# A nanobody against a Fibrobacteraceae arylamine N-acetyltransferase

The starting design is a nanobody that sits against an arylamine N-acetyltransferase from Fibrobacteraceae, mainly through its CDR3 loop and the neighboring framework.

Starting design: EVQLVESGGGLVQPGGSLRLSCAASGFTLSLYDMSWVRQAPGKGLEWIGRIDGVGEIEYNPSLQSLVTISRDNSKNTLYLQMNSLRAEDTATYYCARDDDEIPGDMDYWGQGTTVTVSS

Target: MDSTWAHILSICEQLSTTTYENLTKIIRFSKAQSADQARNFDDSFQNDLDFWMGGGTCFSMTWHLYQQLQKLNLSPRLLMGHKRKEQNIHCALLLPFENKTYLFDPGYLIFDPLEIPEPAPIGTGISFFPLIPNTVQLQNNGSILSLFTGSFQSPLKLRFEFILSGVDVLEFQKHWTESFHREMMTYPVLNRLDKKNGIQYYYQKGNLVTRKKEGSFIQKIEKENQISTLSHLFQLAPEIVEEALKIIEKR

Structure prediction before any mutation:
């Protein structure tokens, strides 16, 4: 087994134990003079994890992985994800490794490196990954990599298109700064994959969705139970949950 | 403030019809992919169908003869027409917006409206 590949998988495994959450992002933005100052750009990802137990959003998770791969003397490429009507709304990494190329998308809770398909006519241009609880399909037309997700009970849906040529660090940072002004900064968003058990927990606006291979369930979380539920299920310090909720309420 | 509010549920006899509404506020509904989903008591979520930003509709094949999704952009409202209702269609019905930064199929949900099919 290649020791470099084993290190890459170890980094992905460590990321898989964190929670996607915007609470720390909301708190940082409330305390900073600008969005540029609010980014956890340096090594503050580990500080947020150690101190607040949070993993941040797609930008902080992707940036952390980018830095970790560079420390291994690898050359990951920063990708921005696009929808037809919204550009630069998601991010991921592309890594050439040993004659293959892999997508890393920890911000979308994909913690396995996914080998991208060879485009037509060399290959089929399509690869399917039966991940649990959310299935993934990649389509590659040579310049655009399309990410589809679904479940074992729902059809695949196009989520993002990535332009494979990527973006440089300065452009990535610009989009990260812009993300502090998005709608999702106005309410709590939490998303955790319990990879060992194949269970995803997702919370938005009082609704908790639990996703498993066998199906998905929705339940409402009463306001008096919000802090304790979010802290427990999403592995966050209760004071972070409380502080973020206070900031949101004041807006 | 983004909100989705479902309405139009209630008690209906087998073979009957209902039209459910989903009023969206805080965003322009036609700019997003939107879905109808239902959850019967004690069961998991079942996807009904999706209307995308350009107006193309995809249905769950097992339900497509029974349901019709439509949208009224001037009212920022999504509709679900259900016909020939059966007891197994008893469920809470939700509309959902795709969230671009959240993994999964449907991530932004309303509170739901309950449909009970009973004689």
């Amino acid at each position: 087994m290649d020791s470099t590949w084993a290190h890459i998988l170890s980094i992905c495994e460590q990321l898989s134990t964190t929670t996607y959450e915007n609470l720390t992002k909301i708190i940082r933005f409330s305390k900073a003079q600008s969005a540029d100052q609010a980014r956890n750009f340096d090594d503050s990802f580990q500080n947020d994890l150690d101190f607040w137990m949070g993993g941040g959003t797609c930008f902080s998770m992707t940036w952390h992985l980018y830095q970790q791969l560079q420390k291994l003397n690898l050359s990951p490429r920063l990708l921005m994800g696009h929808k037809r009507k919204e550009q630069n709304i998601h991010c991921a990494l592309l890594l050439p490794f040993e004659n293959k190329t892999y997508l890393f998308d920890p911000g979308y809770l994909i913690f396995d490196p996914l080998e991208i398909p060879e485009p037509a006519p060399i290959g089929t241009g399509i690869s399917f990954f039966p991940l649990i609880p959310n299935t993934v399909q990649l389509q590659n037309n040579g310049s655009i990599l399309s990410l589809f997700t679904g479940s074992f009970q729902s059809p695949l849906k196009l989520r993002f298109e990535f332009i494979l040529s990527g973006v440089d660090v300065l452009e990535f940072q610009k989009h990260w700064t812009e993300s502090f002004h998005r709608e999702m900064m106005t309410y709590p968003v939490l998303n955790r994959l319990d990879k060992k058990n194949g269970i995803q927990y997702y919370y938005q606006k009082g609704n908790l969705v639990t996703r498993k291979k066998e199906g998905s369930f929705i339940q409402k979380i009463e306001k008096e139970n919000q802090i304790s539920t979010l802290s427990h299920l999403f592995q966050l310090a209760p004071e972070i949950v409380e502080e973020a909720l206070k900031i949101i309420e004041k807006r | 403030e983004v909100q989705l509010v479902e309405s139009g549920g209630g008690l209906v006899q087998p073979g009957g019809s209902l039209r459910l509404s989903c009023a969206a506020s805080g965003f322009t509904l036609s700019l997003y992919d939107m879905s109808w989903v239902r959850q019967a008591p004690g069961k998991g979520l079942e996807w009904i169908g999706r209307i995308d930003g350009v107006g193309e509709i995809e249905y769950n094949p097992s339900l497509q003869s029974l349901v019709t999704i439509s949208r009224d952009n001037s009212k920022n409202t999504l509709y679900l027409q259900m016909n020939s209702l059966r007891a197994e269609d008893t469920a809470t019905y939700y509309c959902a917006r795709d969230d671009d930064e959240i993994p999964g199929d449907m991530d932004y949900w309303g509170q739901g409206t309950t449909v009970t099919v009973s004689s």

Numbering runs sequentially along each chain, without an antibody scheme. In CDR3, Asp98, Asp100 and Asp105 face a basic patch made of target Lys83, Lys157 and Arg159, while Ile102 and Pro103 rest on largely aromatic and nonpolar surface. Framework Leu45, Tyr94 and Trp109 gather around target Ile218.

All structures and binding changes here are computed, not measured. Each variant is made from the baseline, the best design so far, and compared with it.

## The charged surface

Q: What happens on changing Arg50 to Asp in CDR2 and Asp105 to Thr in CDR3?

A: Predicted binding is much weaker, and the baseline stays. Arg50 lies against target Lys157 despite their like charges, and Asp105 forms a salt bridge with target Arg159. The variant cannot be placed reliably, so its contacts offer no explanation.

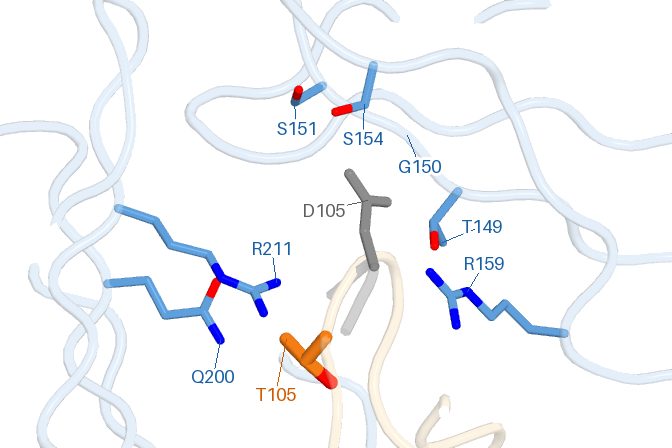
Asp105 to Thr, overlaid on the baseline pose near target Arg159, with the old side chain gray, the new one orange and target residues blue. Here and below, any dashes link polar atoms that lie close in one sampled model; the text follows the consensus of the predictions, so the two can differ.

Q: How does the design fare with Tyr32 to Lys in CDR1 and Glu101 to Lys in CDR3?

A: Predicted binding is improved, making this the baseline. Tyr32 only grazes target Glu183, and Lys32 is similarly marginal beside target Lys85 and Glu86. Lys101 stays against target Met184 but gives up the salt bridge to target Arg182. These contacts do not explain the gain.

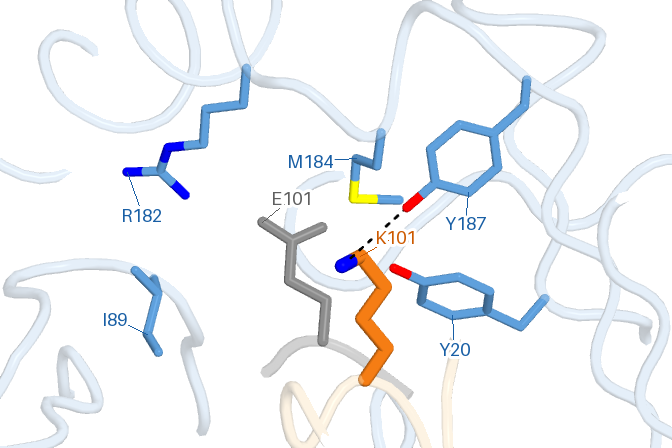
Glu101 to Lys beside target Arg182 and Met184.

## The middle of CDR3

Q: What follows from Asp100 to Tyr and Pro103 to Glu, both in CDR3?

A: The variant is far inferior by the score and is dropped. Asp100's salt bridges across the basic patch give way to a tyrosine resting on target Glu86. Position 103 moves from target Tyr108 to target Tyr20, and binder Ile102 loses its backbone hydrogen bond to target Tyr108, suggesting a displaced loop.

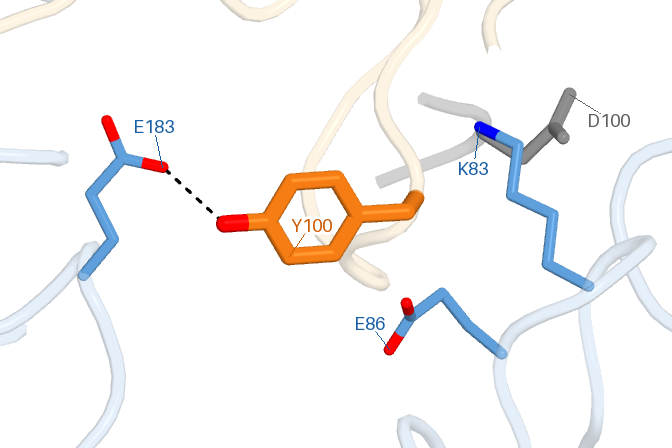
Asp100 to Tyr near target Lys83 and Glu86, with the old binder overlaid on the new pose.

Q: What about Gly104 to Gln and Asp107 to Leu, farther along CDR3?

A: Predicted binding is reduced, so neither is kept. Gly104's backbone hydrogen bonds to target Thr149 and Arg211 are replaced by glutamine packing against target Asn134 and Arg211. Leu107 settles on target Tyr202, which Asp107 only brushes. The added packing may not repay the lost bonds.

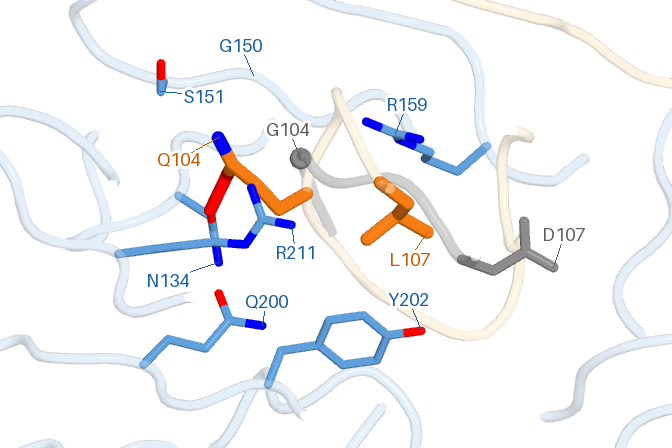
Gly104 to Gln and Asp107 to Leu near target Asn134, Tyr202 and Arg211.

Q: How does CDR3 respond to Asp100 to Pro with Lys101 to Glu?

A: Predicted binding is stronger, and both mutations enter the baseline. Pro100 keeps contact with target Arg159 but gives up aspartate's salt bridges, so those appear dispensable. The restored Glu101 touches target Ile89 as well as Met184. Proline may steady the loop, though its effect is not isolated.

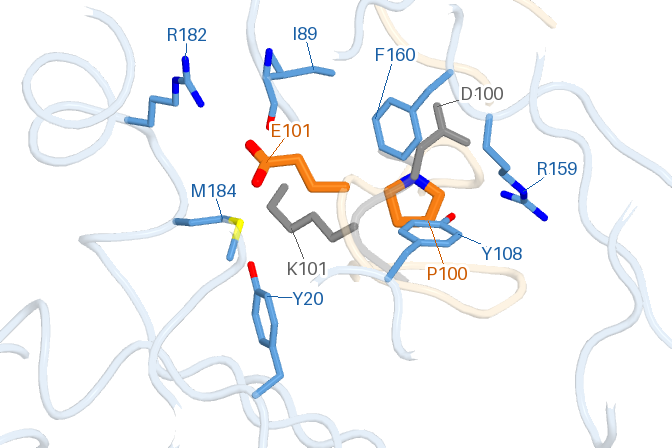
Asp100 to Pro and Lys101 to Glu near target Ile89, Arg159 and Met184.

Q: What is the effect of Lys32 to Arg in CDR1 with Pro103 to Phe in CDR3?

A: Predicted binding is greatly reduced, and the baseline stands. In this baseline Lys32 pairs with target Glu86, whereas Arg32 finds no lasting partner. Phe103 lies against target Tyr20, Tyr108, Asn191 and Tyr202, but lacks proline's backbone hydrogen bonds to target Asn191 and Gln200. The larger ring may unseat the loop.

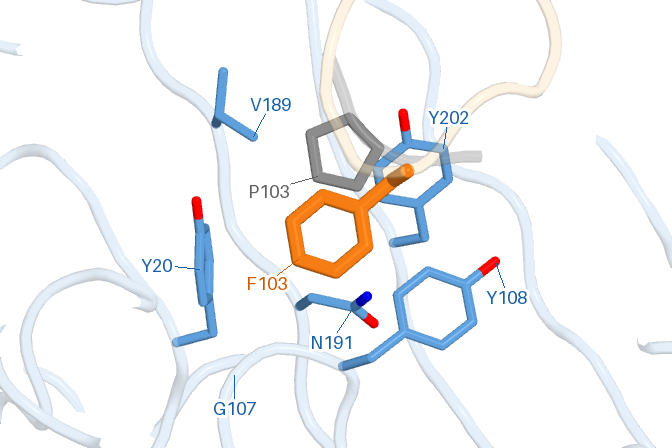
Pro103 to Phe among target Tyr20, Tyr108 and Tyr202, with the old binder overlaid on the new pose.

## In and around the basic patch

Q: What comes of Asp98 to Glu and Asp99 to Phe, early in CDR3?

A: By the score this variant is far inferior, and it is discarded. Asp98 pairs with target Lys157, while Glu98 also reaches target Lys83 and Arg159. Position 99, previously without a stable partner, now meets target Met184 and Val189. However, binder Tyr108 loses its packing against target Gln204 and its hydrogen bond to target Lys205, so local gains may cost fit elsewhere.

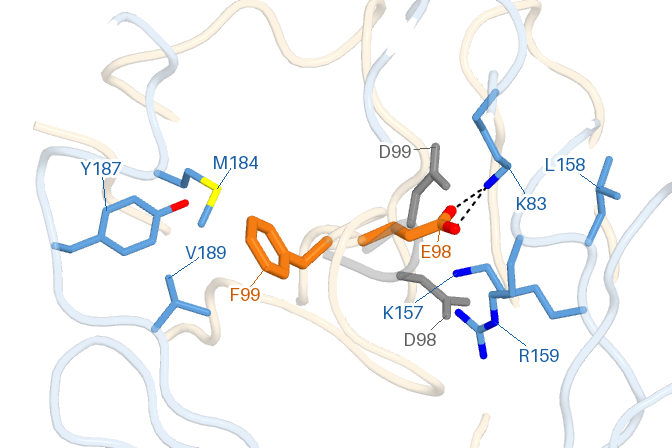
Asp98 to Glu and Asp99 to Phe near target Lys157, Met184 and Val189.

Q: And if Asp98 to Glu comes with Asp105 to Gly, also in CDR3?

A: Predicted binding is much weaker, leaving the baseline in place. Glu98 adds a salt bridge to target Arg159, and position 105 makes only glancing contact before and after. Elsewhere, framework Gln39 loses its hydrogen bond to the backbone of target Ile218. A longer acid or a more flexible backbone could be shifting the binder.

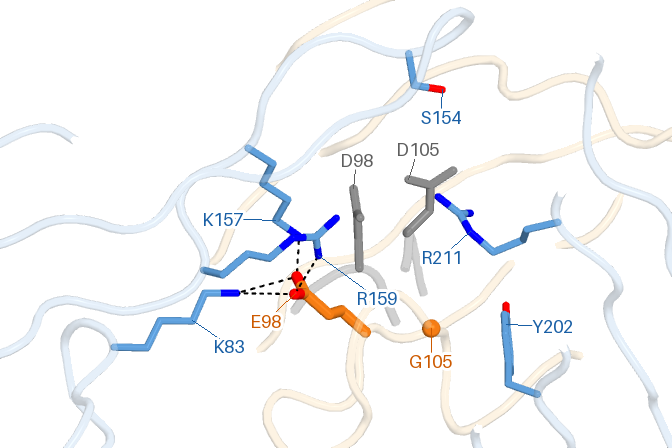
Asp98 to Glu and Asp105 to Gly near target Lys157, Arg159 and Tyr202.

Q: How do Arg50 to Lys in CDR2 and Pro103 to Asn in CDR3 compare with the baseline?

A: The pair is inferior by the score and is not retained. Lys50 loses arginine's contact with target Lys157. Asn103 preserves the backbone hydrogen bonds to target Asn191 and Gln200 and bonds to the backbone of target Tyr108, but leaves target Leu109. Proline's rigid, nonpolar ring may suit this spot better than a polar amide.

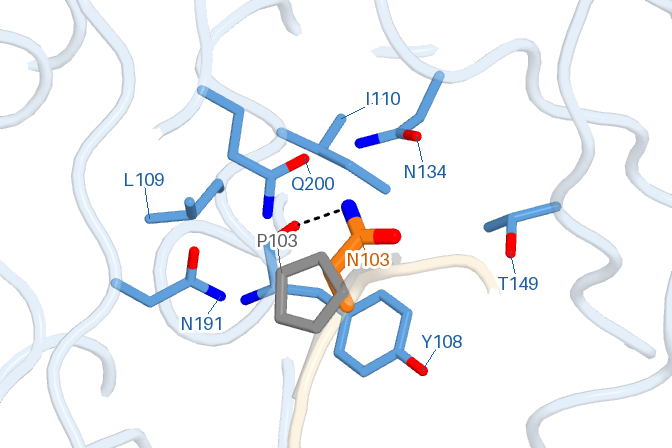
Pro103 to Asn beside target Tyr108, Leu109, Asn191 and Gln200.

Q: What results from Asp33 to Tyr in CDR1 with Asp98 to Glu in CDR3?

A: Predicted binding is sharply reduced, and both are set aside. Asp33 forms salt bridges with target Lys83, Arg84 and Lys157, whereas Tyr33 merely skims Arg84. The salt bridge at position 98 switches from target Lys157 to Lys83. Removing an acid from such positive surroundings is plausibly costly.

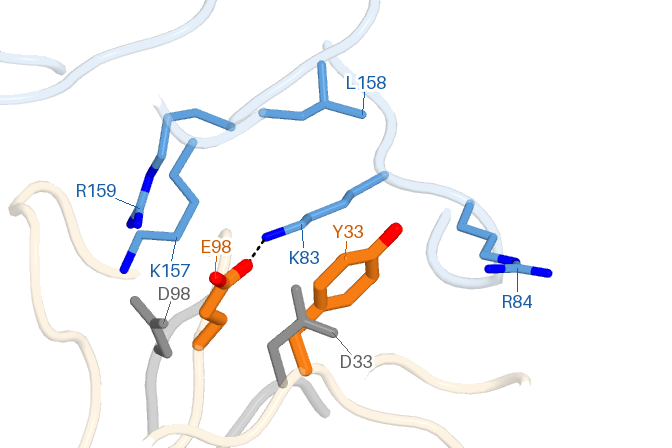
Asp33 to Tyr and Asp98 to Glu near target Lys83, Arg84 and Lys157.

Q: What does CDR3 do with Asp98 to Glu and Asp99 to Asn?

A: Predicted binding is weaker, so the baseline holds. Glu98 trades target Lys157 for Lys83 and Arg159, Asn99 hardly reaches target Tyr187, and binder Tyr108 loses its hydrogen bond to target Lys205. Every variant carrying Glu98 fares worse, suggesting that the shorter acid fits better, although it never changes alone.

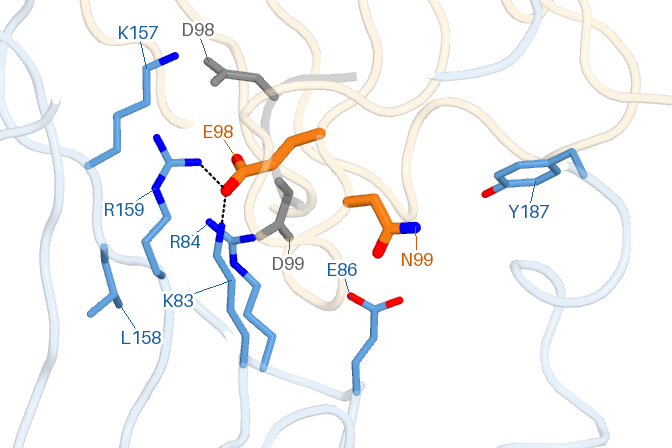
Asp98 to Glu and Asp99 to Asn near target Lys83, Arg159 and Tyr187.

## The target's Glu183 helix and Tyr202 strand

Q: What happens with Asp99 to Lys and Asp107 to Glu, on opposite sides of CDR3?

A: Predicted binding is reduced, and neither carries forward. Lys99 gains a salt bridge to target Glu183 and a hydrogen bond to target Tyr187. Glu107 keeps the backbone bond to target Tyr202 and pairs with target Arg159. Framework Trp109 loses a backbone bond to target Gln204, but the contacts do not clearly explain the decline.

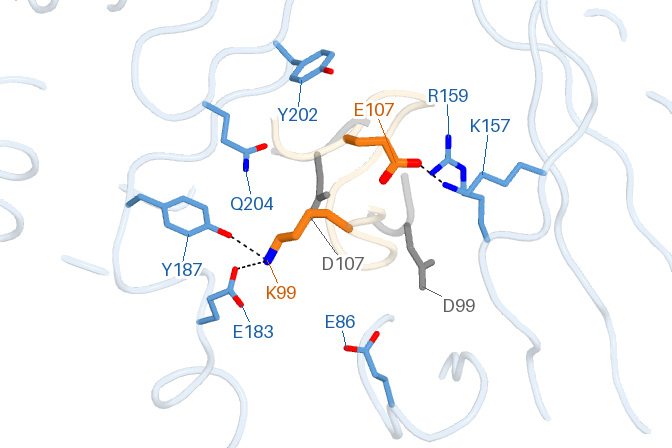
Asp99 to Lys and Asp107 to Glu near target Arg159, Glu183 and Tyr187.

Q: How do Ile102 to Tyr and Asp107 to Arg fare in CDR3?

A: The variant is superior by the score and becomes the baseline. Ile102 touches target Tyr202 and bonds through its backbone to target Tyr108. Tyr102 instead lies against target Met184, Tyr187 and Val189 and hydrogen-bonds to target Glu183 and Tyr187. Position 107 keeps its backbone bond to target Tyr202. A ring with a polar tip seems suited to this mixed surface, though either mutation may contribute.

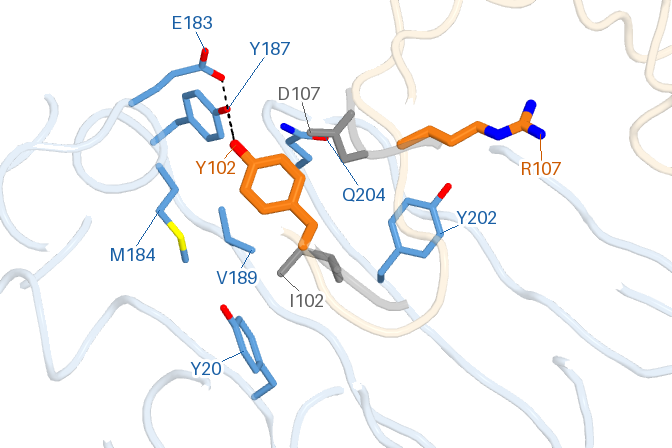
Ile102 to Tyr and Asp107 to Arg near target Glu183, Tyr187 and Tyr202.

Q: What follows from Arg97 to His and Glu101 to Asp in CDR3?

A: Predicted binding is far weaker, and the baseline remains. Arg97's salt bridge to target Glu183 disappears, with nothing steady in its place. Asp101 still touches target Met184 but loses target Ile89 and the salt bridge to target Arg182. Since Lys101 is tolerated earlier without that bridge, losing Arg97 may matter more.

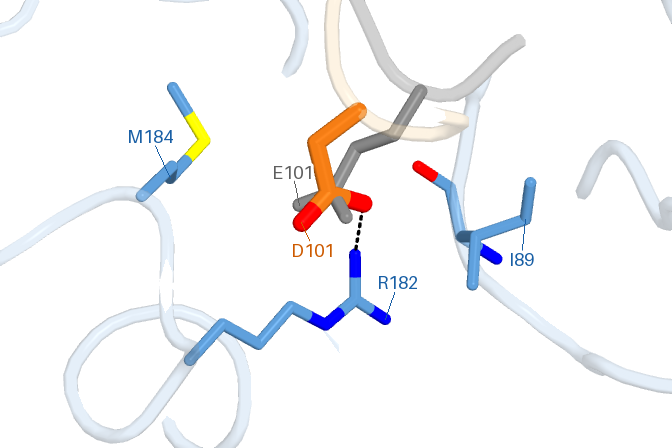
Glu101 to Asp beside target Ile89, Arg182 and Met184.

Q: What about binder Arg107 to Gly and Tyr108 to Lys, where CDR3 joins the framework?

A: Predicted binding is greatly reduced, so neither is adopted. The backbone bond at position 107 moves from target Tyr202 to Gln204. Binder Tyr108 rests on target Tyr187, Gln204 and Lys205 and hydrogen-bonds to Lys205. Lys108 holds on to Gln204 but puts a positive charge near Lys205. Lost packing, repulsion and glycine's flexibility may all contribute.

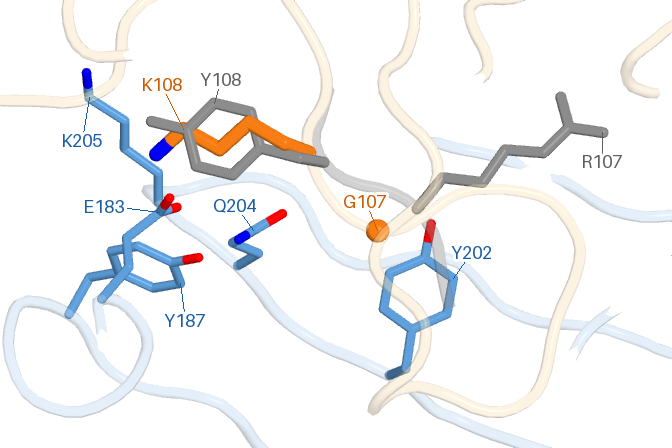
Arg107 to Gly and Tyr108 to Lys near target Tyr187, Gln204 and Lys205.

## What this target wants

The best design carries Tyr32 to Lys, Asp100 to Pro, Ile102 to Tyr and Asp107 to Arg. Its predicted binding is much stronger than the starting design's, and its interface is modelled with confidence.

Final design: EVQLVESGGGLVQPGGSLRLSCAASGFTLSLKDMSWVRQAPGKGLEWIGRIDGVGEIEYNPSLQSLVTISRDNSKNTLYLQMNSLRAEDTATYYCARDDPEYPGDMRYWGQGTTVTVSS

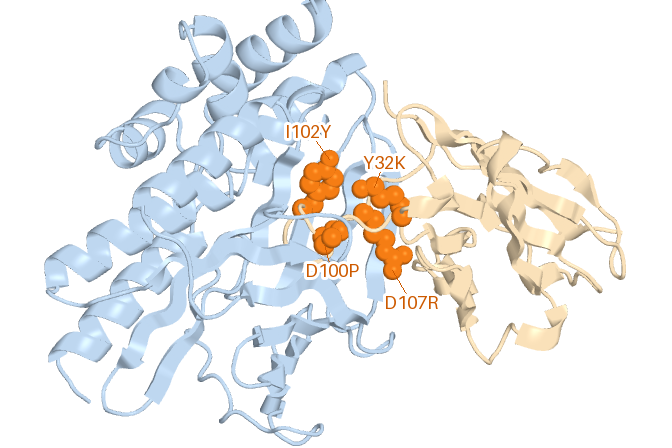
The final complex, with the target pale blue, the binder pale orange and side chains that differ from the start as orange spheres.

Because the mutations come in pairs, preferences at single positions are inferences. The predictions favor short acids at binder positions 33, 98 and 105 facing the basic patch, with Lys32 and Arg97 opposite target Glu86 and Glu183. They favor prolines at binder positions 100 and 103, glycine at 104, and tyrosines at 102 and 108 against target Tyr187. Position 101 accepts the long side chain of Glu or Lys, and Arg107 holds target Tyr202 through its backbone. Framework Leu45, Tyr94 and Trp109, never varied, supply nonpolar packing around target Ile218.

The predictions disfavor lengthening binder Asp98, placing aromatic rings at 33, 99, 100 or 103, and putting a lysine beside target Lys205. They also caution against adding salt bridges at the expense of the loop's existing fit.